Interviewer: The starting design is a nanobody against an NmrA-like domain-containing protein from Wallemia ichthyophaga.

Target: MQAHLKTEAYLAELAQSGKILYTAIREGLYNESYPLYLSGYNIQNPADEVKIPHDGGGKGVAWASIDNLGEATAKLVAKVAGGDKSWDDRVTNNMILLSGPKSYTLADTLAIISRKVGKDIKIKQVSVEEFSSQPHLLKAMEFYSRNDDDPVAGAKDWTKRWANAYDAIQRGETTVTSNALEELLEKKPISFEETIMNI

Starting nanobody: QVQLVESGGGSVQAGGSLRLSCAASGVTFPIHLMGWFRQAPGKQREFVAAIFIPRGKTYYADSVKGRFTITRDNAKNTMYLQMDSLKPEDTAVYYCNAVIIDSEGYLIMYWGQGTQVTVSS

Predicted structure:
Amino acid sequence: MQAHLKTEAYLAELAQSGKILYTAIREGLYNESYPLYLSGYNIQNPADEVKIPHDGGGKGVAWASIDNLGEATAKLVAKVAGGDKSWDDRVTNNMILLSGPKSYTLADTLAIISRKVGKDIKIKQVSVEEFSSQPHLLKAMEFYSRNDDDPVAGAKDWTKRWANAYDAIQRGETTVTSNALEELLEKKPISFEETIMNI
Amino acid sequence: QVQLVESGGGSVQAGGSLRLSCAASGVTFPIHLMGWFRQAPGKQREFVAAIFIPRGKTYYADSVKGRFTITRDNAKNTMYLQMDSLKPEDTAVYYCNAVIIDSEGYLIMYWGQGTQVTVSS
């Protein structure tokens, strides 16, 4: 999250000097990725509690459907690289954010999941060490590990680094909404609620 | 580093079929989208088809819907374009395109060198 902001500032500086032309495209967090932000919460085996290094309040996430992002990205690539010039002013030396139309706190996000599973699910704020030591989370995160030789150690390292995502949420890096997604789709985006209720 | 290599172009009579392939190599991050564009002489490059790799969803230009089919082989980072019921209007250089998320989270487009498709009356 923070690296993208620094890179965008550098690219804007180069474009101002007349050295390059660029288009920066950012996607919002996917509706379907919510388990990564809720300690691997499993709707198929629902628990009463999630332990994360965050209280669930404050700045939220402008969730975006992965299916909507795929369609919108294809349409945007077609405009940038093809004969449709209708978006030239928006893409030339500019950043396009493809995020959802509504921001949800992690507590709001969990409330929707609570309705889906029929349980009152609570957030328990824990330390990064306790968060990164949860066995079910480590097992789930082996898929994202980059250490094929020692997947358990890789999962623990990745999970500790993953805790930085909660700092990014708290700083408001994920809460910014955008109408660009709806404009590209030419229809209302799939909401987080719709994605969860159709699981 | 990232290289896209097209194959399968050639000449065919109207009503015939061709299958294009695009193999991606040097990829260190997941491919997000792959697609085909085409450019006929004296015309602008135009979108043909794309596949959104995470979900396998496909998108087509209206002019090719129902005649062209895009598919993928994730194990080999290879995309295919099956072109059926070809028309002289489909004559163009076809370019493979891939969109990859870099280490900074930006979408970067990569292009192949193109393969000629010629459809005779």

How does it sit?

Designer: Every structure and outcome here is a model's prediction, with nothing measured in a lab. Numbering runs sequentially along each chain, not by an antibody scheme.

The nanobody lies along the target's helical stretch from Ile66 to Gly82. Its CDR2 loop covers the beginning, CDR1's Leu33 meets the middle, and framework residues including Phe37, Phe47 and Trp111 cover the end. CDR3 reaches across to the target's helix around Thr7 and strand around Ile25.

Interviewer: What does the first step, Phe52→Val in the binder's CDR2, do?

Designer: Predicted binding is greatly reduced. Phenylalanine rests against target Ile66 and Gly70, whereas valine leaves the complex without a reliable placement. Glycine exposes a flat patch of helix, which a short, branched side chain probably cannot cover.

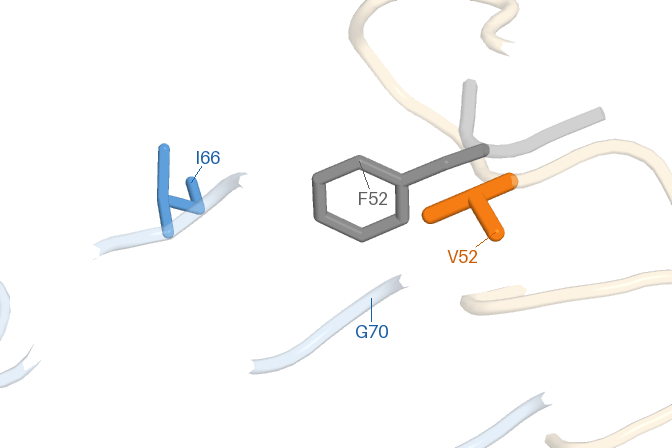
Phe52→Val beside target Ile66 and Gly70, with the old side chain gray, the new one orange and target residues blue. Dashes in these pictures mark polar contacts in a single prediction; a bond that most other predictions lack is treated as absent in the text.

Interviewer: And Tyr59→Asn, in the same loop?

Designer: That is expected to be a much weaker binder. Tyrosine lies over target Gly70, Glu71 and Ala74 and hydrogen-bonds to the Glu71 backbone. Asparagine's contacts are uncertain, but it plausibly lacks the reach for both jobs.

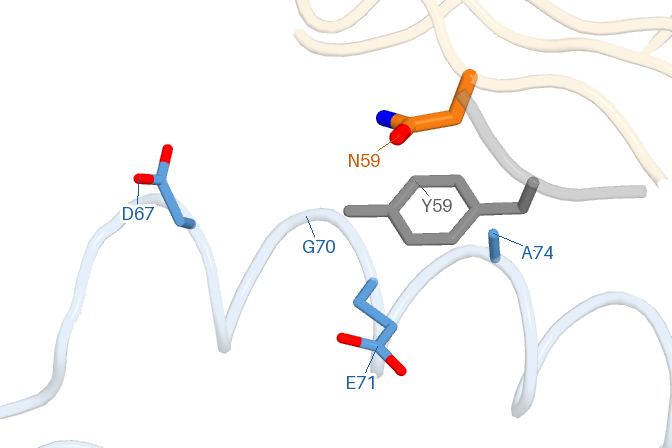
Tyr59→Asn with target Gly70, Glu71 and Ala74.

Interviewer: What about Phe52→Leu?

Designer: It scores far below the starting design. The model cannot settle on a binding arrangement, which suggests that hydrophobicity alone does not replace the ring against target Ile66 and Gly70.

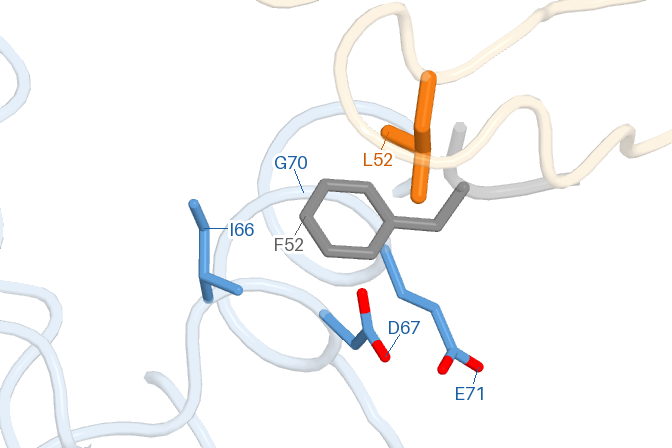
Phe52→Leu near target Ile66 and Gly70.

Interviewer: How does Arg55→Lys fare, also in CDR2?

Designer: It is predicted to be very harmful. Arginine leans on target Ile66 and forms a salt bridge with Asp67. Lysine keeps the charge but yields no dependable structure, so positive charge seems insufficient here.

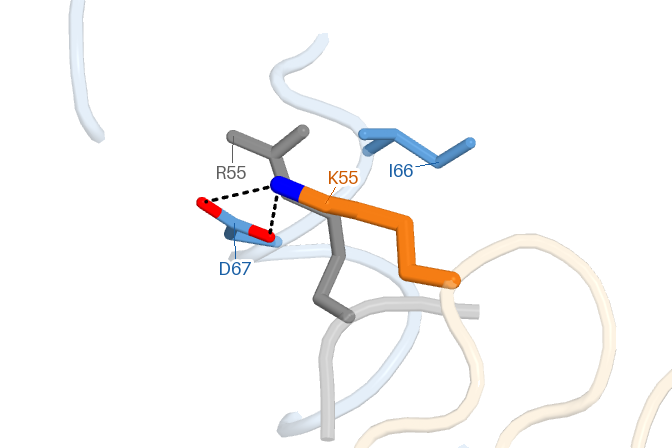
Arg55→Lys beside target Ile66 and Asp67.

Interviewer: What happens with Tyr59→His?

Designer: The design is far less likely to bind, by the model. Histidine touches target Glu71 but loses Gly70, Ala74 and the backbone hydrogen bond. Contacts gained elsewhere apparently cannot make up for the shorter side chain.

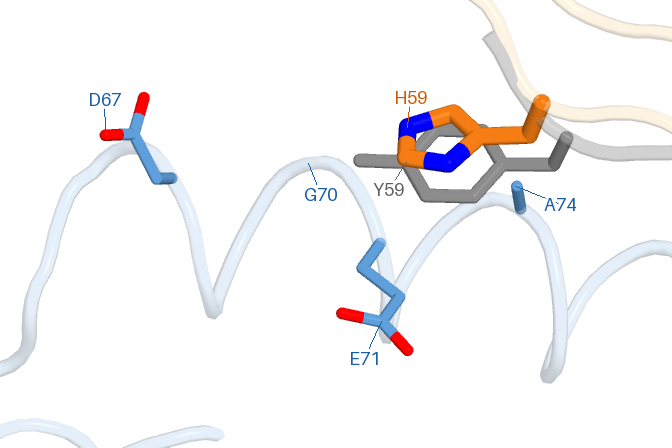
Tyr59→His with target Gly70, Glu71 and Ala74.

Interviewer: And Asp102→Asn, in CDR3?

Designer: Predicted binding is improved, making this the best design so far. Neither side chain holds a steady target contact at this step, but binder Glu104 now settles against target Ala3 and Thr7, and binder Tyr106 against His4. Removing a negative charge may help the loop seat itself.

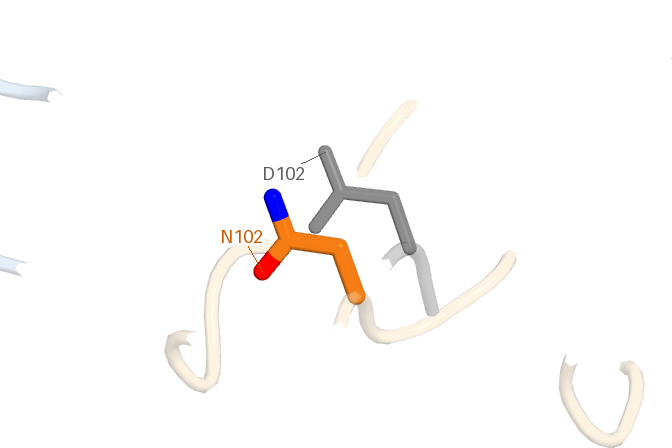
Asp102→Asn, with no target residue close enough to draw.

Interviewer: With Asn102 carried forward, what does Tyr59→Glu do?

Designer: It scores far below the best design so far. Glutamate keeps none of tyrosine's hold on the helix. It lacks the ring, and target Glu71 may also repel it.

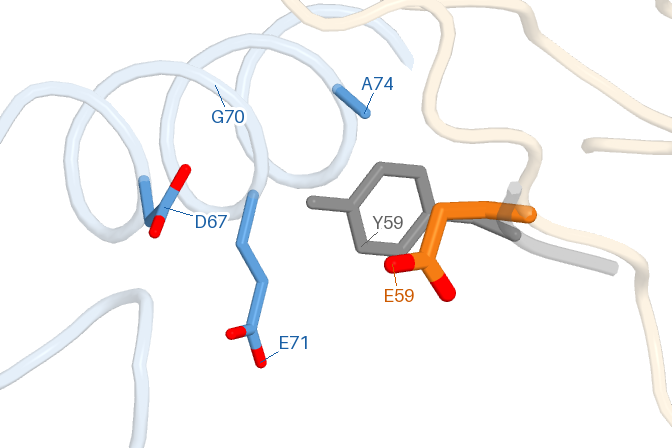
Tyr59→Glu near target Asp67, Gly70, Glu71 and Ala74.

Interviewer: How about Tyr106→Arg, in CDR3?

Designer: Predicted binding is sharply reduced. Tyrosine nestles among target His4, Thr7, Glu8, Ala24 and Arg26, hydrogen-bonding to Glu8 and the His4 backbone. With arginine the placement is unreliable. A flexible cation probably fills this space poorly, especially beside target Arg26.

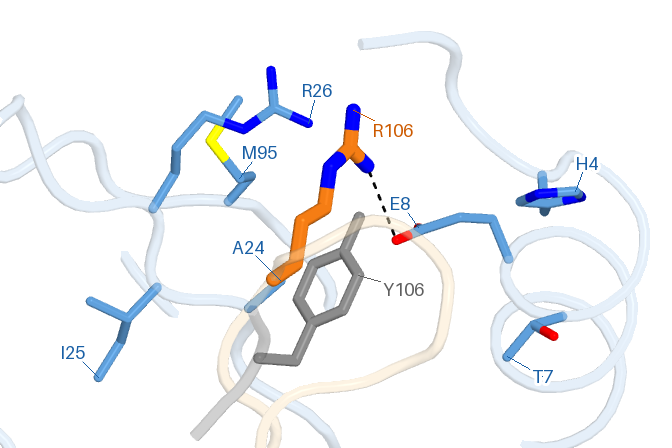
Tyr106→Arg among target His4, Thr7, Glu8, Ala24 and Arg26.

Interviewer: What comes of Leu33→Ile, in CDR1?

Designer: It is predicted to be very harmful. Both isomers touch target Thr73 and Ala74, so the contacts do not explain it. Isoleucine's branch near the backbone may fit awkwardly.

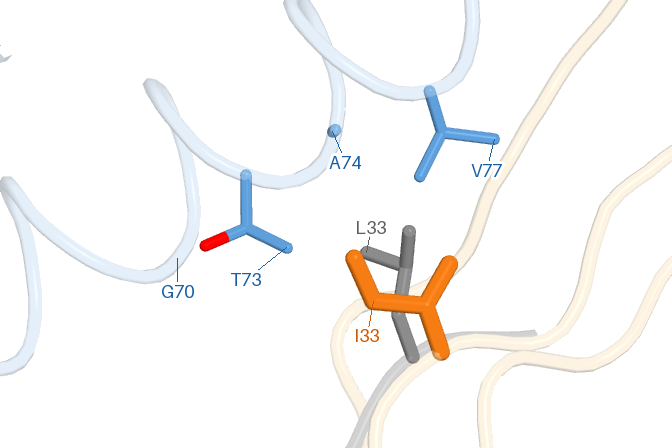
Leu33→Ile beside target Thr73 and Ala74.

Interviewer: And Leu107→Met, in CDR3?

Designer: That is expected to be a weaker binder. Leucine rests on target Ile25, and their backbones hydrogen-bond. Methionine touches Ile25 and Thr23, but the backbone bond moves to Thr23, and binder His32 stops leaning on target Glu27. The loop may be slipping along the strand.

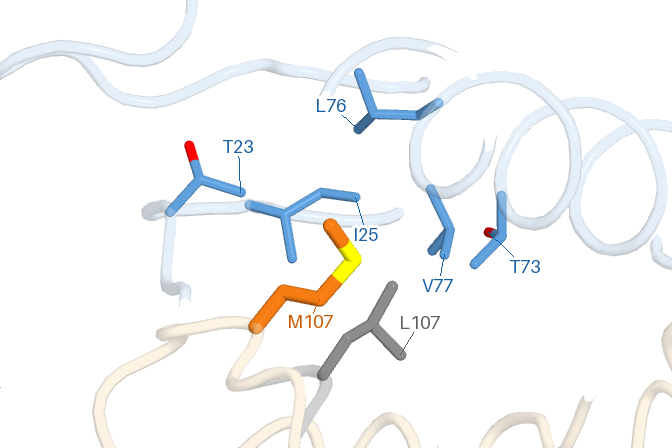
Leu107→Met with target Thr23 and Ile25.

Interviewer: What does Glu104→Gly do in that loop?

Designer: Predicted binding is reduced. Glutamate lies along target Ala3, His4 and Thr7 and hydrogen-bonds to Thr7, while glycine only grazes them. Losing the side chain probably loosens the grip on that helix.

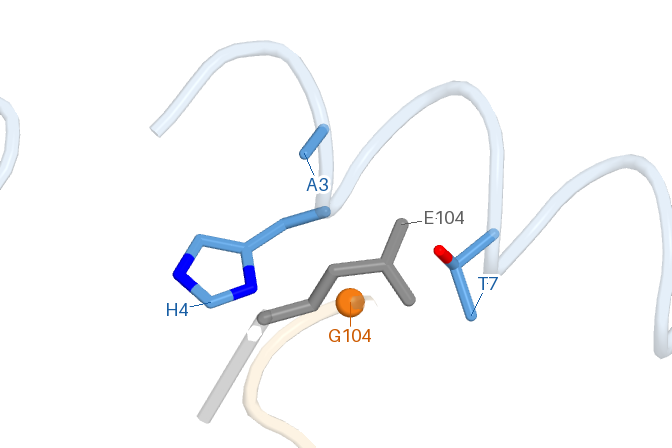
Edit Glu104→Gly near target Ala3, His4 and Thr7.

Interviewer: What about nearby Ile101→Arg?

Designer: It is predicted to be helpful, and joins Asn102 in the best design so far. Isoleucine has no lasting target contact, whereas the longer, positive arginine forms a salt bridge with target Glu27, a likely source of the gain.

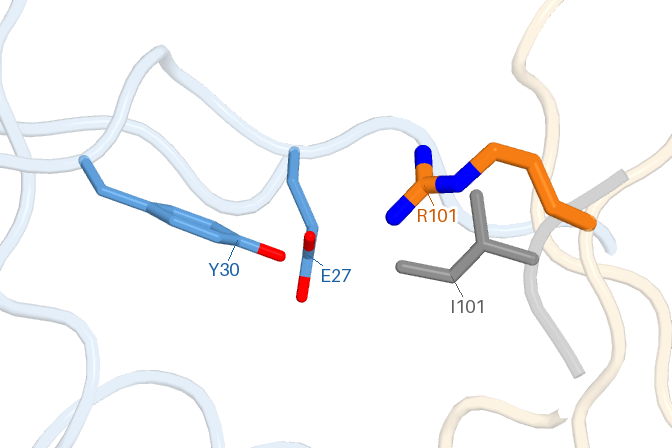
Ile101→Arg with target Glu27 and Tyr30.

Interviewer: Back in CDR2, how does Arg55→Asn fare?

Designer: Predicted binding is essentially unchanged, so Arg55 stays. Asparagine still touches target Ile66 and trades the Asp67 salt bridge for a hydrogen bond. Binder Phe47, Phe52 and Pro54 gain contacts, while Tyr59 loses some and Arg101 loses its salt bridge. These shifts may cancel out.

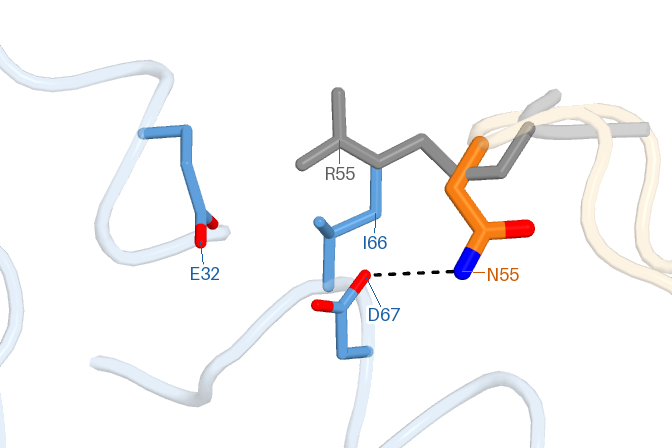
Arg55→Asn beside target Glu32, Ile66 and Asp67.

Interviewer: And Leu33→Ile, now with Arg101 present?

Designer: It again scores far below the best design so far. Contacts with target Thr73 and Ala74 persist, but binder Tyr59 comes away from target Gly70. Position 33 may influence how CDR2 sits.

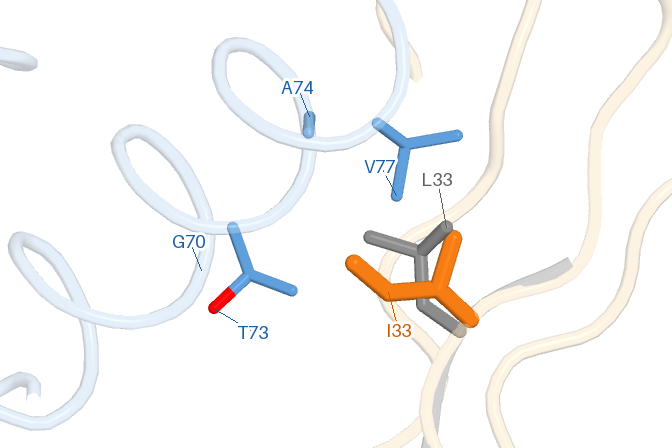
Leu33→Ile near target Gly70, Thr73 and Ala74.

Interviewer: What happens with Arg55→Tyr?

Designer: The design is much less likely to bind, by the model. Tyrosine touches target Ile66 and Asp67 without the polar bond that arginine or asparagine makes. Binder Phe47 and Tyr59 also lose target Ala78 and Ala74, respectively, so the ring may disturb the fit along the helix.

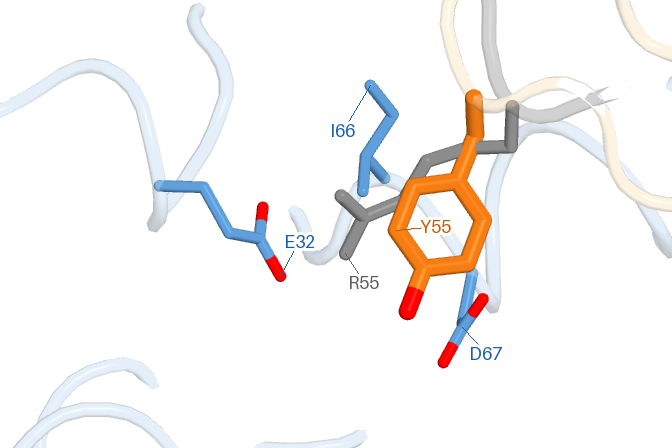
Arg55→Tyr with target Glu32, Ile66 and Asp67.

Interviewer: How about Ile108→Leu, in CDR3?

Designer: That is expected to be a stronger binder, and the edit is kept. Both residues touch target Ala24, so the contacts offer no clear reason. Leucine's shape may suit the strand surface better.

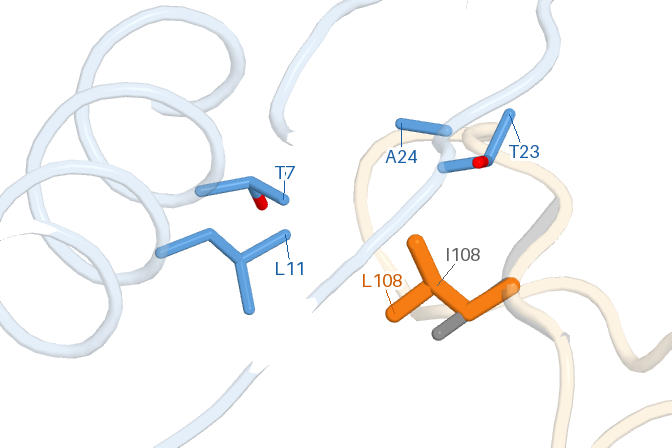
Ile108→Leu beside target Leu11, Thr23 and Ala24.

Interviewer: And then Leu108→Pro?

Designer: Predicted binding is reduced, so Leu108 stays. Proline loses target Ala24. Binder Asn102 loses a hydrogen bond it has by now formed with target Thr7, and binder Glu104 lets go of Ala3 and the Thr7 backbone. Proline's rigid ring probably distorts CDR3, outweighing new bonds from binder Arg45 and Arg55.

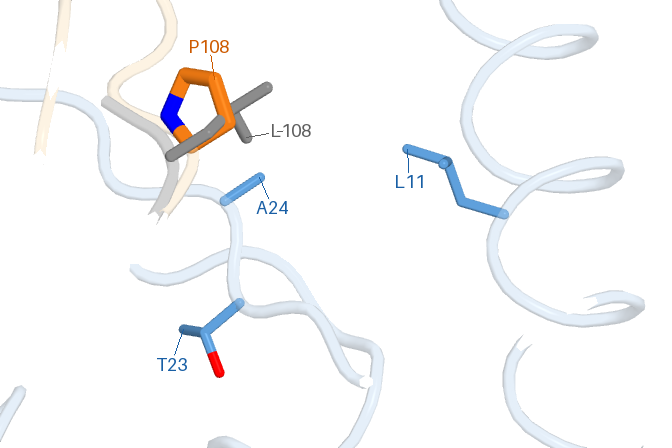
Leu108→Pro near target Leu11, Thr23 and Ala24.

Interviewer: What does Phe52→Leu do in this background?

Designer: It is again predicted to be very harmful. Leucine reaches target Gly70 but not Ile66, and binder His32 no longer rests against target Glu27. Spanning both helix residues seems to take the broad ring.

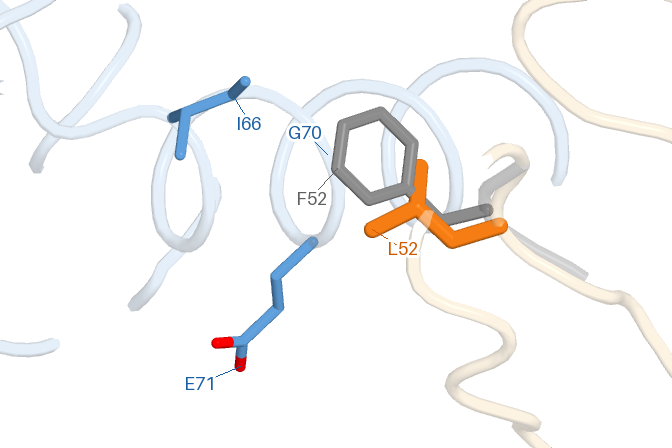
Phe52→Leu with target Ile66, Gly70 and Glu71.

Interviewer: Which design is best overall?

Designer: The one carrying Ile101→Arg/Asp102→Asn/Ile108→Leu, all in CDR3. It is expected to be a much stronger binder than the start, and its interface is modelled with confidence.

Final nanobody: QVQLVESGGGSVQAGGSLRLSCAASGVTFPIHLMGWFRQAPGKQREFVAAIFIPRGKTYYADSVKGRFTITRDNAKNTMYLQMDSLKPEDTAVYYCNAVIRNSEGYLLMYWGQGTQVTVSS

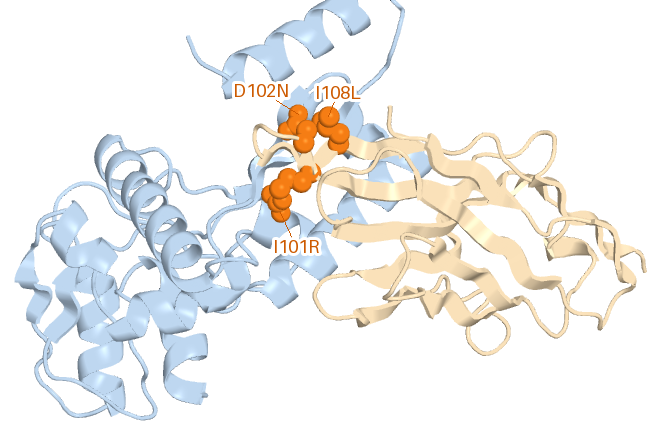
The final complex, with the target pale blue, the binder pale orange and the side chains of Ile101→Arg/Asp102→Asn/Ile108→Leu as orange spheres.

Interviewer: So what does this target want from a binder?

Designer: Along the target helix from Ile66 to Ala74, the predictions favor closely matched shapes: a phenylalanine ring at binder position 52, tyrosine with its backbone-directed hydrogen bond at 59, and leucine at 33. Position 55 suits arginine or asparagine, each able to touch target Ile66 and bond to Asp67.

In CDR3, they favor Glu104 and Tyr106 for packing and hydrogen bonds around target Thr7, and leucines at 107 and 108 against the strand. They also prefer arginine at 101, facing target Glu27, and neutral asparagine over aspartate at 102.

They argue against smaller side chains at 52 or 59, isoleucine at 33, lysine or tyrosine at 55, glycine at 104, arginine at 106, methionine at 107 and proline at 108. Even conservative edits can be costly against the helix, while the predicted gains come from CDR3 positions that begin with little or no target contact.